Designing a nanobody against the ribonuclease P protein of Rickettsia peacockii

The target is the protein component of Rickettsia peacockii ribonuclease P: MSITSLKNQKEFELINKLGKKLHERYFILVIATKLPKIFLESKYNTFLGIKVSRKLSKKAVVRNKIKRRIRHLIRIIVSDSSFKAIKFAMIIIPRKGFEEINFSHLNYELSKVILRNM

The starting binder is a nanobody (VHH) of 118 residues: EVQLVESGGRLVRTGGSLRLSCAASGSVSSIFLTGWFRQAPGKEREVVALIHLDDGITWHADFVKGRFTISRDNAKNTVYLQMNSLKPEDTAVYYCAANSKDSIRAYWGQGTQVTVSS

Predicted structure:
């Protein structure tokens, strides 16, 4: 309930322009903490975009499965964690090897990167 | 399981200082993120400050920046909130919360009351 998706390409472009781009071993993260009014007026605190490259898989079904897995894991991490009350938007772009990371490792890595860049 | 116990909340005058403590016990080695939250009557709980325990990276909300400082003592498994230049609007119940590698949900203390008088 505290998280929603970025709705369209315009929102992706806005966060991509406003956010800080961070290159990590298993993912690229774009994070924006100073949000425009349209996000500040929302009842949601976390705005999530997910982009899965055709380089990871040419099959749309596979890319959508990866998106669903990422969305589920991030929802768990931010809904019941210390980040629940912080407004931010992020775009996650998985790199090769992302699916080898278990949930607790991903939670640890994401929380560290988010805090470092707030 | 992790247990968190806050202490140090009391009545203080405007401009005064106070230090809150959050003592952790149980499976403390799995905790990686600890923070302070507050809730005033009739308001939603809000994040005050966070600390990532392995590298000490901190974050403070804008409304407390320069006045409050989160810190830790790993030997005592205790996280502190040093509160300076207190204002009546800082009046709230203060909670500590921790994220653990072994749990999806955050652990919460029972809270400590801080009251700032004119």
């Amino acid at each position: 309930m505290s998280i929603t998706s970025l709705k369209n390409q315009k929102e992706f472009e806005l966060i991509n322009k406003l956010g800080k781009k961070l290159h990590e071993r298993y993912f690229i993260l774009v994070i924006a903490t100073k949000l425009p009014k349209i996000f500040l007026e929302s009842k949601y605190n976390t705005f999530l975009g997910i982009k899965v490259s055709r380089k990871l898989s040419k099959k749309a079904v596979v890319r959508n499965k990866i998106k669903r897995r990422i969305r589920h894991l991030i929802r768990i991490i931010v809904s019941d964690s210390s980040f629940k009350a912080i407004k931010f938007a992020m775009i996650i772009i998985p790199r090769k090897g992302f699916e080898e990371i278990n949930f607790s490792h991903l939670n640890y890595e994401l929380s560290k990167v988010i805090l470092r860049n707030m | 399981e992790v247990q968190l116990v806050e202490s140090g909340g009391r009545l203080v005058r405007t401009g005064g200082s106070l230090r809150l403590s959050c003592a952790a016990s149980g499976s403390v080695s799995s905790i990686f993120l600890t923070g302070w939250f507050r809730q005033a009557p009739g308001k939603e709980r809000e994040v005050v400050a966070l600390i990532h325990l392995d590298d000490g990276i901190t974050w403070h909300a804008d409304f407390v920046k320069g006045r409050f400082t989160i810190s830790r003592d790993n030997a005592k498994n205790t996280v502190y909130l040093q509160m300076n230049s207190l204002k009546p609007e800082d009046t709230a119940v203060y909670y500590c919360a921790a994220n653990s590698k072994d749990s999806i949900r955050a652990y919460w203390g029972q809270g400590t009351q801080v009251t700032v008088s004119s």

Residues are numbered sequentially along each chain, not by an antibody scheme. All structures and binding outcomes here come from a predictive model, and none has been measured.

The site on the target combines a helical surface, including F103, S104, N107, Y108, S111, K112, L115 and R116, with a loop bearing D80, S81, S82, F83 and I86. In the starting design, the binder's CDR2 covers the basic end of the helix around K112 and R116. CDR1 and CDR3 each touch both helix and loop, and framework residues rest against the loop. Each mutant is made from, and compared with, the parent sequence, meaning the best design so far.

Problem: If F32Y+A106P were the only difference from the parent sequence, would predicted binding remain the same?

Solution: Yes, roughly, and the parent sequence stays. Binder F32 in CDR1 lies against target N107 and Y108, while binder A106 in CDR3 shares a backbone hydrogen bond with target D80. The mutant cannot be placed reliably on the target, so the fate of these contacts is unknown.

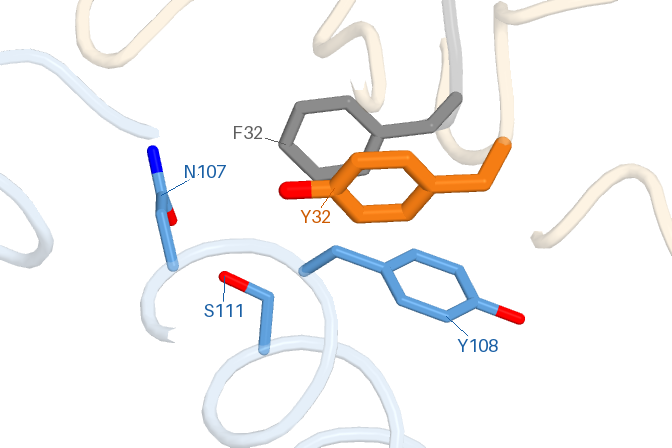
F32Y is shown with the old side chain in gray, the new one in orange, and target N107, Y108 and S111 in blue. Here and below, any dashes link polar atoms that lie close in one sampled model; only those that persist from model to model count as bonds in the text.

Problem: Classify the N99Q mutant as affinity-enhancing, affinity-reducing or neutral in the prediction.

Solution: It is predicted to reduce affinity and is dropped. Binder N99 in CDR3 touches target S81 and hydrogen-bonds to S82. Glutamine carries the same amide one carbon farther out, which may overshoot these serines, though there is no dependable structure of the mutant to confirm it.

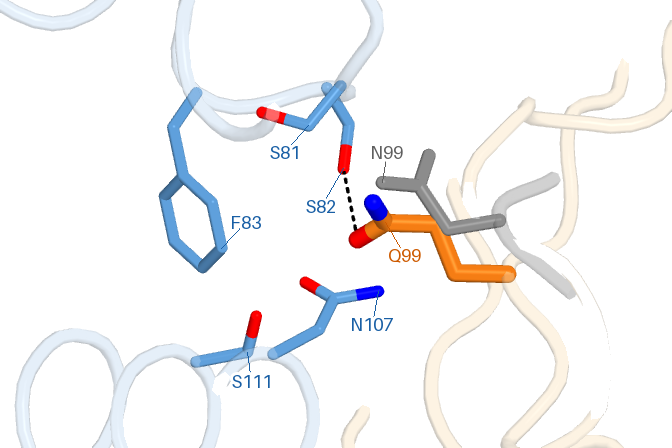
N99Q is shown near target S81, S82 and F83.

Problem: In the computational model, does A106N tighten or loosen the complex?

Solution: It probably loosens the modelled complex, so alanine stays. Binder A106 meets target D80 through its backbone, which asparagine could also do in principle. The larger polar side chain may disturb the local fit, but the mutant's position is too uncertain to tell.

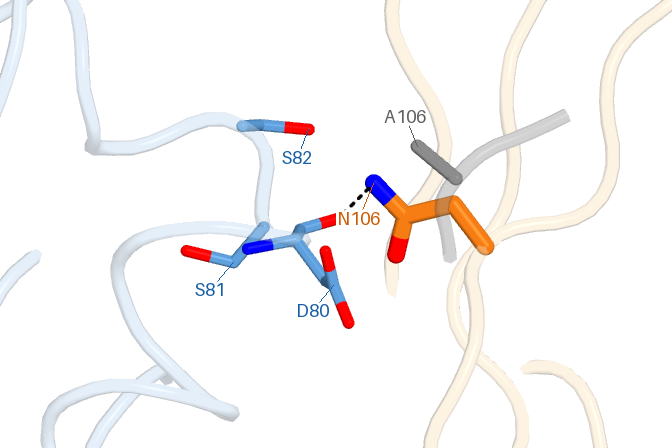
A106N is shown beside target D80, S81 and S82.

Problem: If H52L were the only change, would predicted binding remain the same?

Solution: No, it is predicted to increase, and H52L enters the parent sequence. Binder H52 in CDR2 sits against target Y108, K112 and L115. Leucine gives up Y108 but keeps the others, and it plausibly suits the nonpolar surface of L115 and the hydrocarbon stem of K112 better than a polar ring does. Elsewhere, binder F32 leaves target N107, while new hydrogen bonds join the binder's S100 backbone to target N107 and binder D102 to target S104.

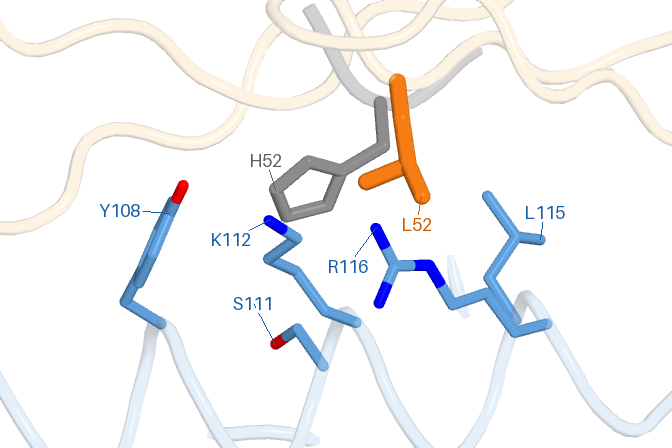
H52L is shown with target Y108, K112, L115 and R116.

Problem: Is D55K+N99H expected to enhance affinity, reduce it or be neutral?

Solution: It is expected to reduce affinity sharply, and neither substitution is kept. In the parent sequence, binder D55 in CDR2 forms a salt bridge with target R116, and binder N99 hydrogen-bonds to target S82. Lysine would set a positive charge beside the arginine, and histidine may crowd the serine. No trustworthy arrangement emerges for the mutant, and either substitution or both could be responsible.

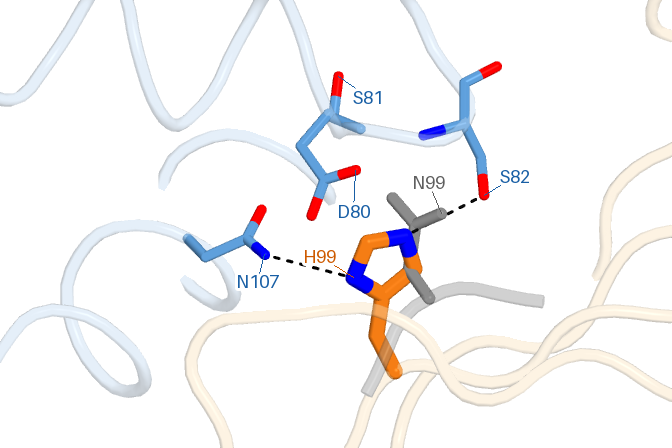
N99H is shown with target D80, S81, S82 and N107.

Problem: Does L33R+I57T tighten or loosen the modelled complex?

Solution: It tightens the complex in the model, and both substitutions carry forward. Binder L33 in CDR1 simply rests on target F83. Arginine keeps that contact, reaches target L115, hydrogen-bonds to S82 and S111, and forms a salt bridge with D80. Its long stem and charged tip seem well matched to the mixed surface between loop and helix. In CDR2, binder T57 lies against target R116 as isoleucine did.

Binder D54 trades its hydrogen bond to target Y108 for a salt bridge with R116, and binder F37 meets target S81. The hydrogen bonds from binder N99 and S100 disappear. The contacts point toward arginine as the main contributor, but this mutant does not separate the pair.

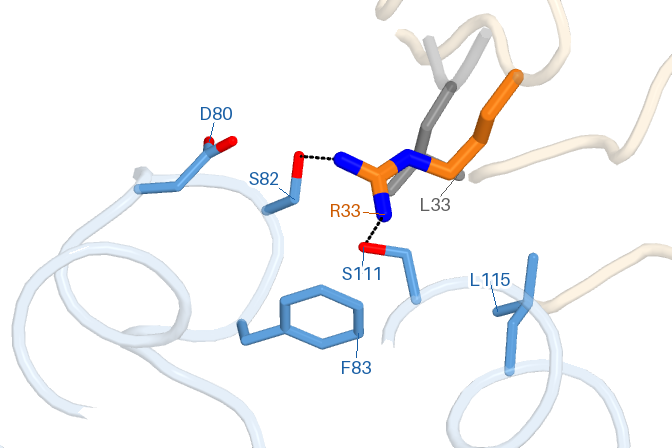
L33R is shown among target D80, S82, F83, S111 and L115.

Problem: With V28T as the only difference, would computed binding remain the same?

Solution: Yes, about the same, so valine stays. Neither side chain at this CDR1 position touches the target consistently. Other contacts shift with no net effect: binder R33, for example, loses its salt bridge with target D80 and gains a hydrogen bond to N107.

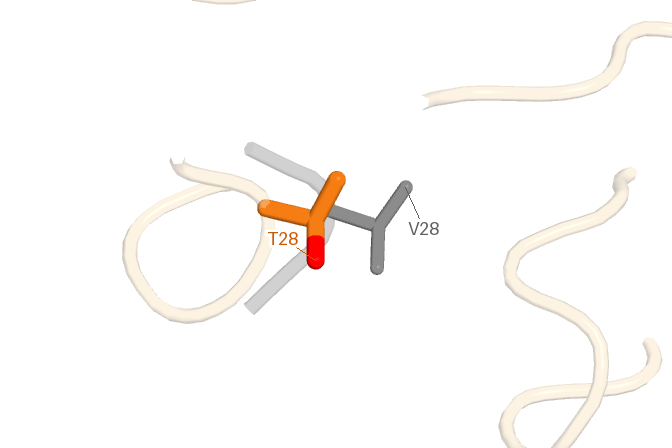
V28T is shown with no target residue near enough to draw.

Problem: Classify S103R+A106P by its predicted effect on affinity.

Solution: It is slightly affinity-enhancing in the prediction and becomes the parent sequence. Binder position 103 in CDR3 only grazes target S104 and N107, as serine or arginine, and position 106 now has no lasting contact as alanine or proline. Binder R33 even loses its salt bridge with target D80 and its hydrogen bond to S111. The contacts do not explain the gain, although proline might stiffen CDR3 usefully.

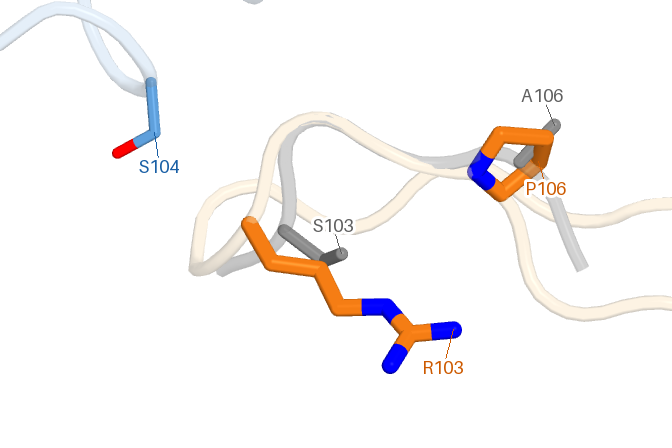
S103R+A106P is shown with target S104.

Problem: In the model, does D102T+I104K tighten or loosen the complex?

Solution: It loosens the modelled complex and is set aside. In CDR3, binder position 102 just brushes target S104 before and after. Binder I104 nestles against target F103 and S104, whereas lysine keeps F103 and makes a backbone hydrogen bond to S104. A charged side chain may be a poorer neighbour for the phenyl ring, and together the substitutions make CDR3 more positive. Binder F32 also loses target K112, and binder L52 loses target R116. Binder R33 regains its bonds to target D80 and S111, evidently without making up the difference.

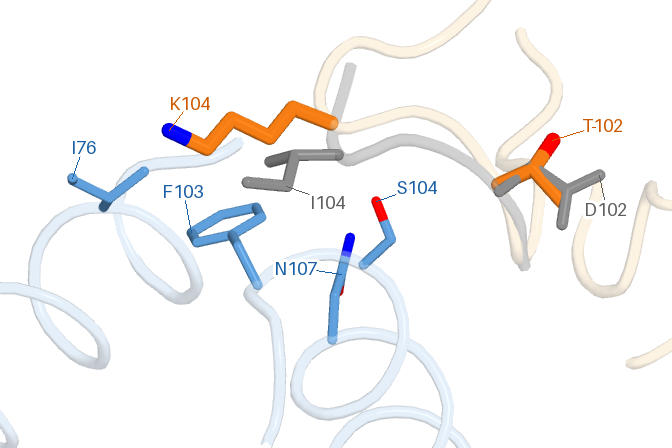
D102T+I104K is shown with target I76, F103, S104 and N107.

Problem: If K101P were the only difference from the parent sequence, would predicted binding remain the same?

Solution: Yes, approximately, and lysine is retained. Binder K101 in CDR3 leans on target Y108. Proline does too, adding contact with target S104 and a backbone hydrogen bond to N107. Gains and losses elsewhere may cancel: binder R33 recovers its salt bridge with target D80, for instance, while binder D54 loses its own with target R116.

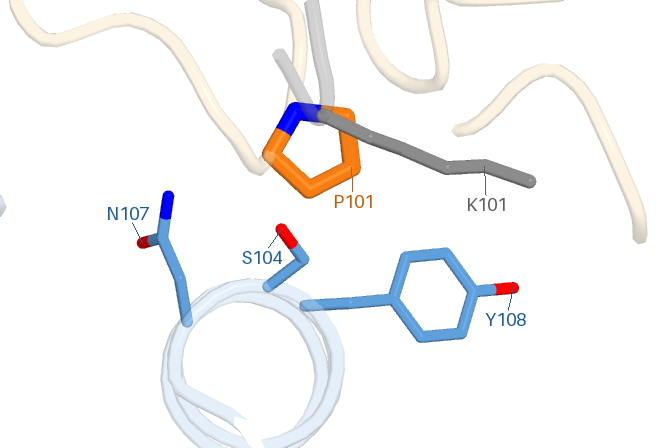
K101P is shown near target S104, N107 and Y108, with the old binder laid onto the new pose.

Problem: Is F32Y predicted to be affinity-enhancing, affinity-reducing or neutral?

Solution: It is predicted to enhance affinity and joins the parent sequence. Binder F32 contacts target Y108, S111 and K112. Tyrosine keeps Y108 and K112, and neighbouring binder R33 regains its salt bridge with target D80. The hydroxyl makes no steady hydrogen bond to the target, but it may suit this partly polar surface. F32Y+A106P made little difference to the starting design, so the benefit seems to depend on the substitutions acquired since.

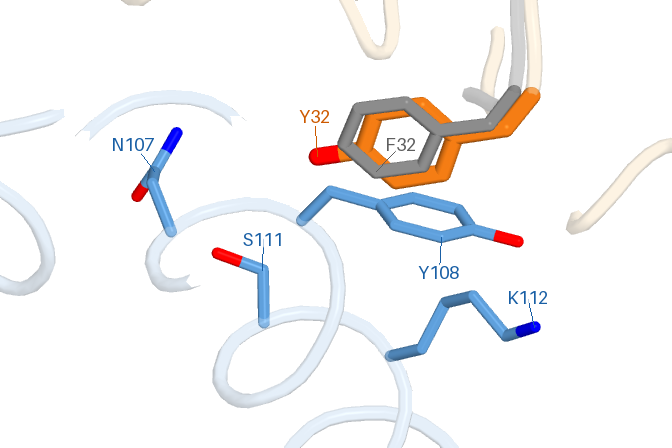
F32Y is shown with target N107, Y108, S111 and K112.

Problem: Does K101M+R103H tighten or loosen the computed complex?

Solution: It loosens the computed complex, and the parent sequence stands. Where binder K101 touches only target Y108, methionine also spreads onto S104 and H105. Binder R103 skims target S104 and N107, and histidine skims only S104. Meanwhile binder Y32, R33 and L52 lose their respective contacts with target K112, L115 and R116, although Y32 gains N107 and R33 gains F83. Extra contact at one end of the helix may come at the expense of the other.

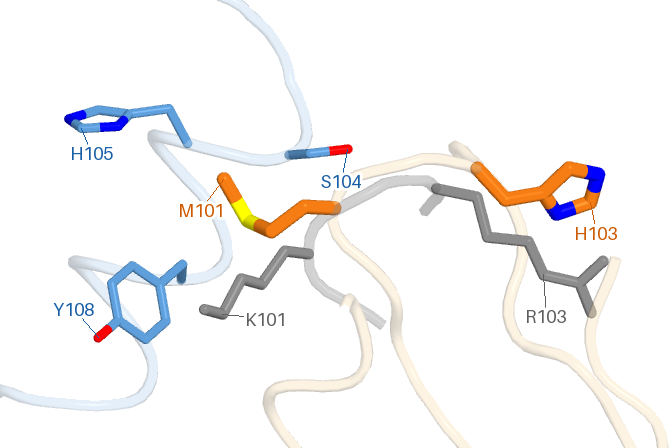
K101M+R103H is shown with target S104, H105 and Y108.

Problem: If K101P were the only change to the present parent sequence, which carries Y32, would predicted binding remain the same?

Solution: No, it is predicted to fall steeply, so lysine stays. Proline still rests on target Y108 as lysine does, but without the extra contacts it made earlier. Binder I104 loses target N107, while binder R33 gains target F83 and framework E44 reaches target M1. These shifts hardly explain so large a drop. One possibility is that a rigid proline is harder to accommodate alongside Y32 than F32.

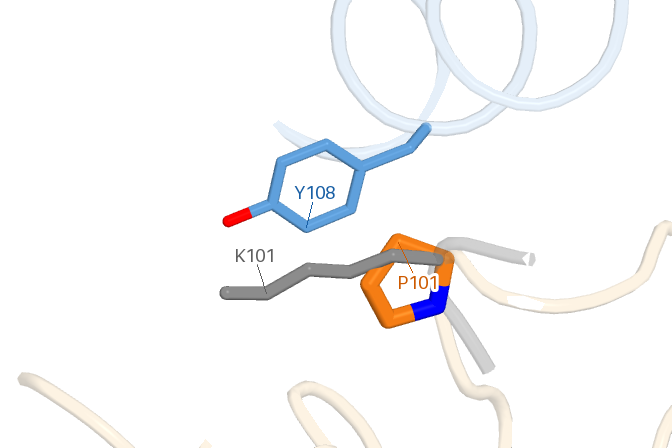
K101P is shown beside target Y108.

Problem: Classify R33L+T57I by its expected effect on affinity.

Solution: It is expected to reduce affinity greatly, so R33 and T57 remain. Binder R33 pairs with target D80 and lies on L115, whereas leucine has only glancing contact with S82, F83, S111 and L115. Binder I57 keeps target R116 and adds L115. Binder Y32 gains hydrogen bonds to target N107 and the Y108 backbone but leaves K112, and binder V47 and L52 lose target S82 and R116, respectively. This reversal supports the value of the pair, with arginine again the likelier, though unproven, contributor.

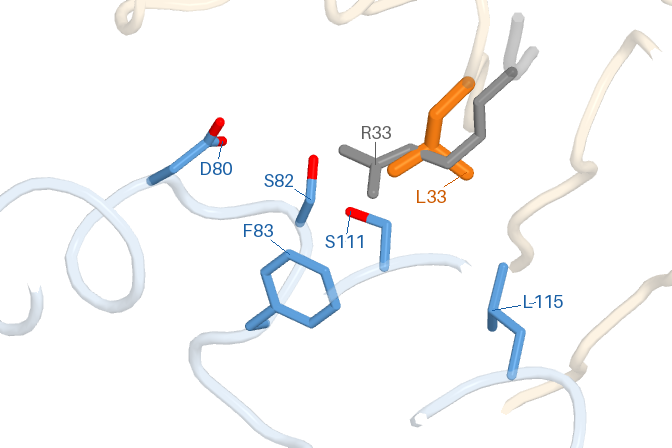
R33L is shown among target D80, S82, F83, S111 and L115.

The best design overall carries F32Y+L33R+H52L+I57T+S103R+A106P. It is predicted to be far better than the start, with moderate confidence in its modelled interface.

Its sequence is: EVQLVESGGRLVRTGGSLRLSCAASGSVSSIYRTGWFRQAPGKEREVVALILLDDGTTWHADFVKGRFTISRDNAKNTVYLQMNSLKPEDTAVYYCAANSKDRIRPYWGQGTQVTVSS

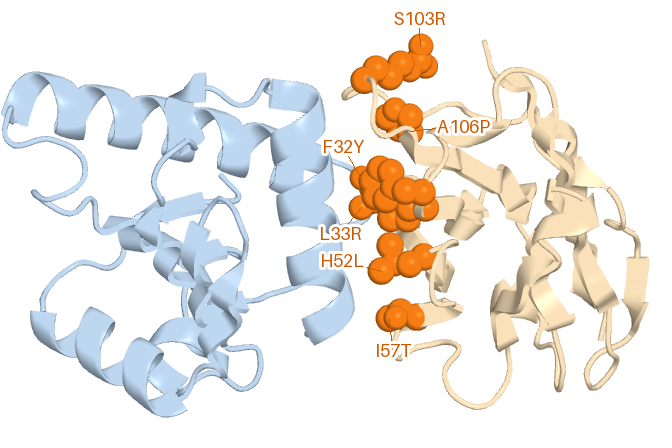
The final complex is shown with the target in pale blue, the binder in pale orange, and side chains that differ from the start as orange spheres.

The predictions favor a binder that covers the target's helix with nonpolar contacts and answers the charges on either side. In CDR1, that means tyrosine at 32 against target Y108 and K112, and arginine at 33 spanning target D80 and L115, a choice tested only together with threonine at 57. In CDR2, it means leucine at 52 over target K112, L115 and R116, with aspartates at 54 and 55 facing that basic patch. Binder F37, V47, L50 and W59 cover the target's loop and L115, though none was varied. In CDR3, the favored design keeps lysine at 101 on target Y108 and isoleucine at 104 on target F103.

The predictions argue against enlarging binder N99, against proline at 101 alongside Y32, and probably against asparagine at 106. They also disfavor the pairs that put lysine at 55 or 104, or methionine at 101, although the blame in each cannot be divided. A substitution that looks neutral on this interface is worth retesting whenever the parent sequence changes.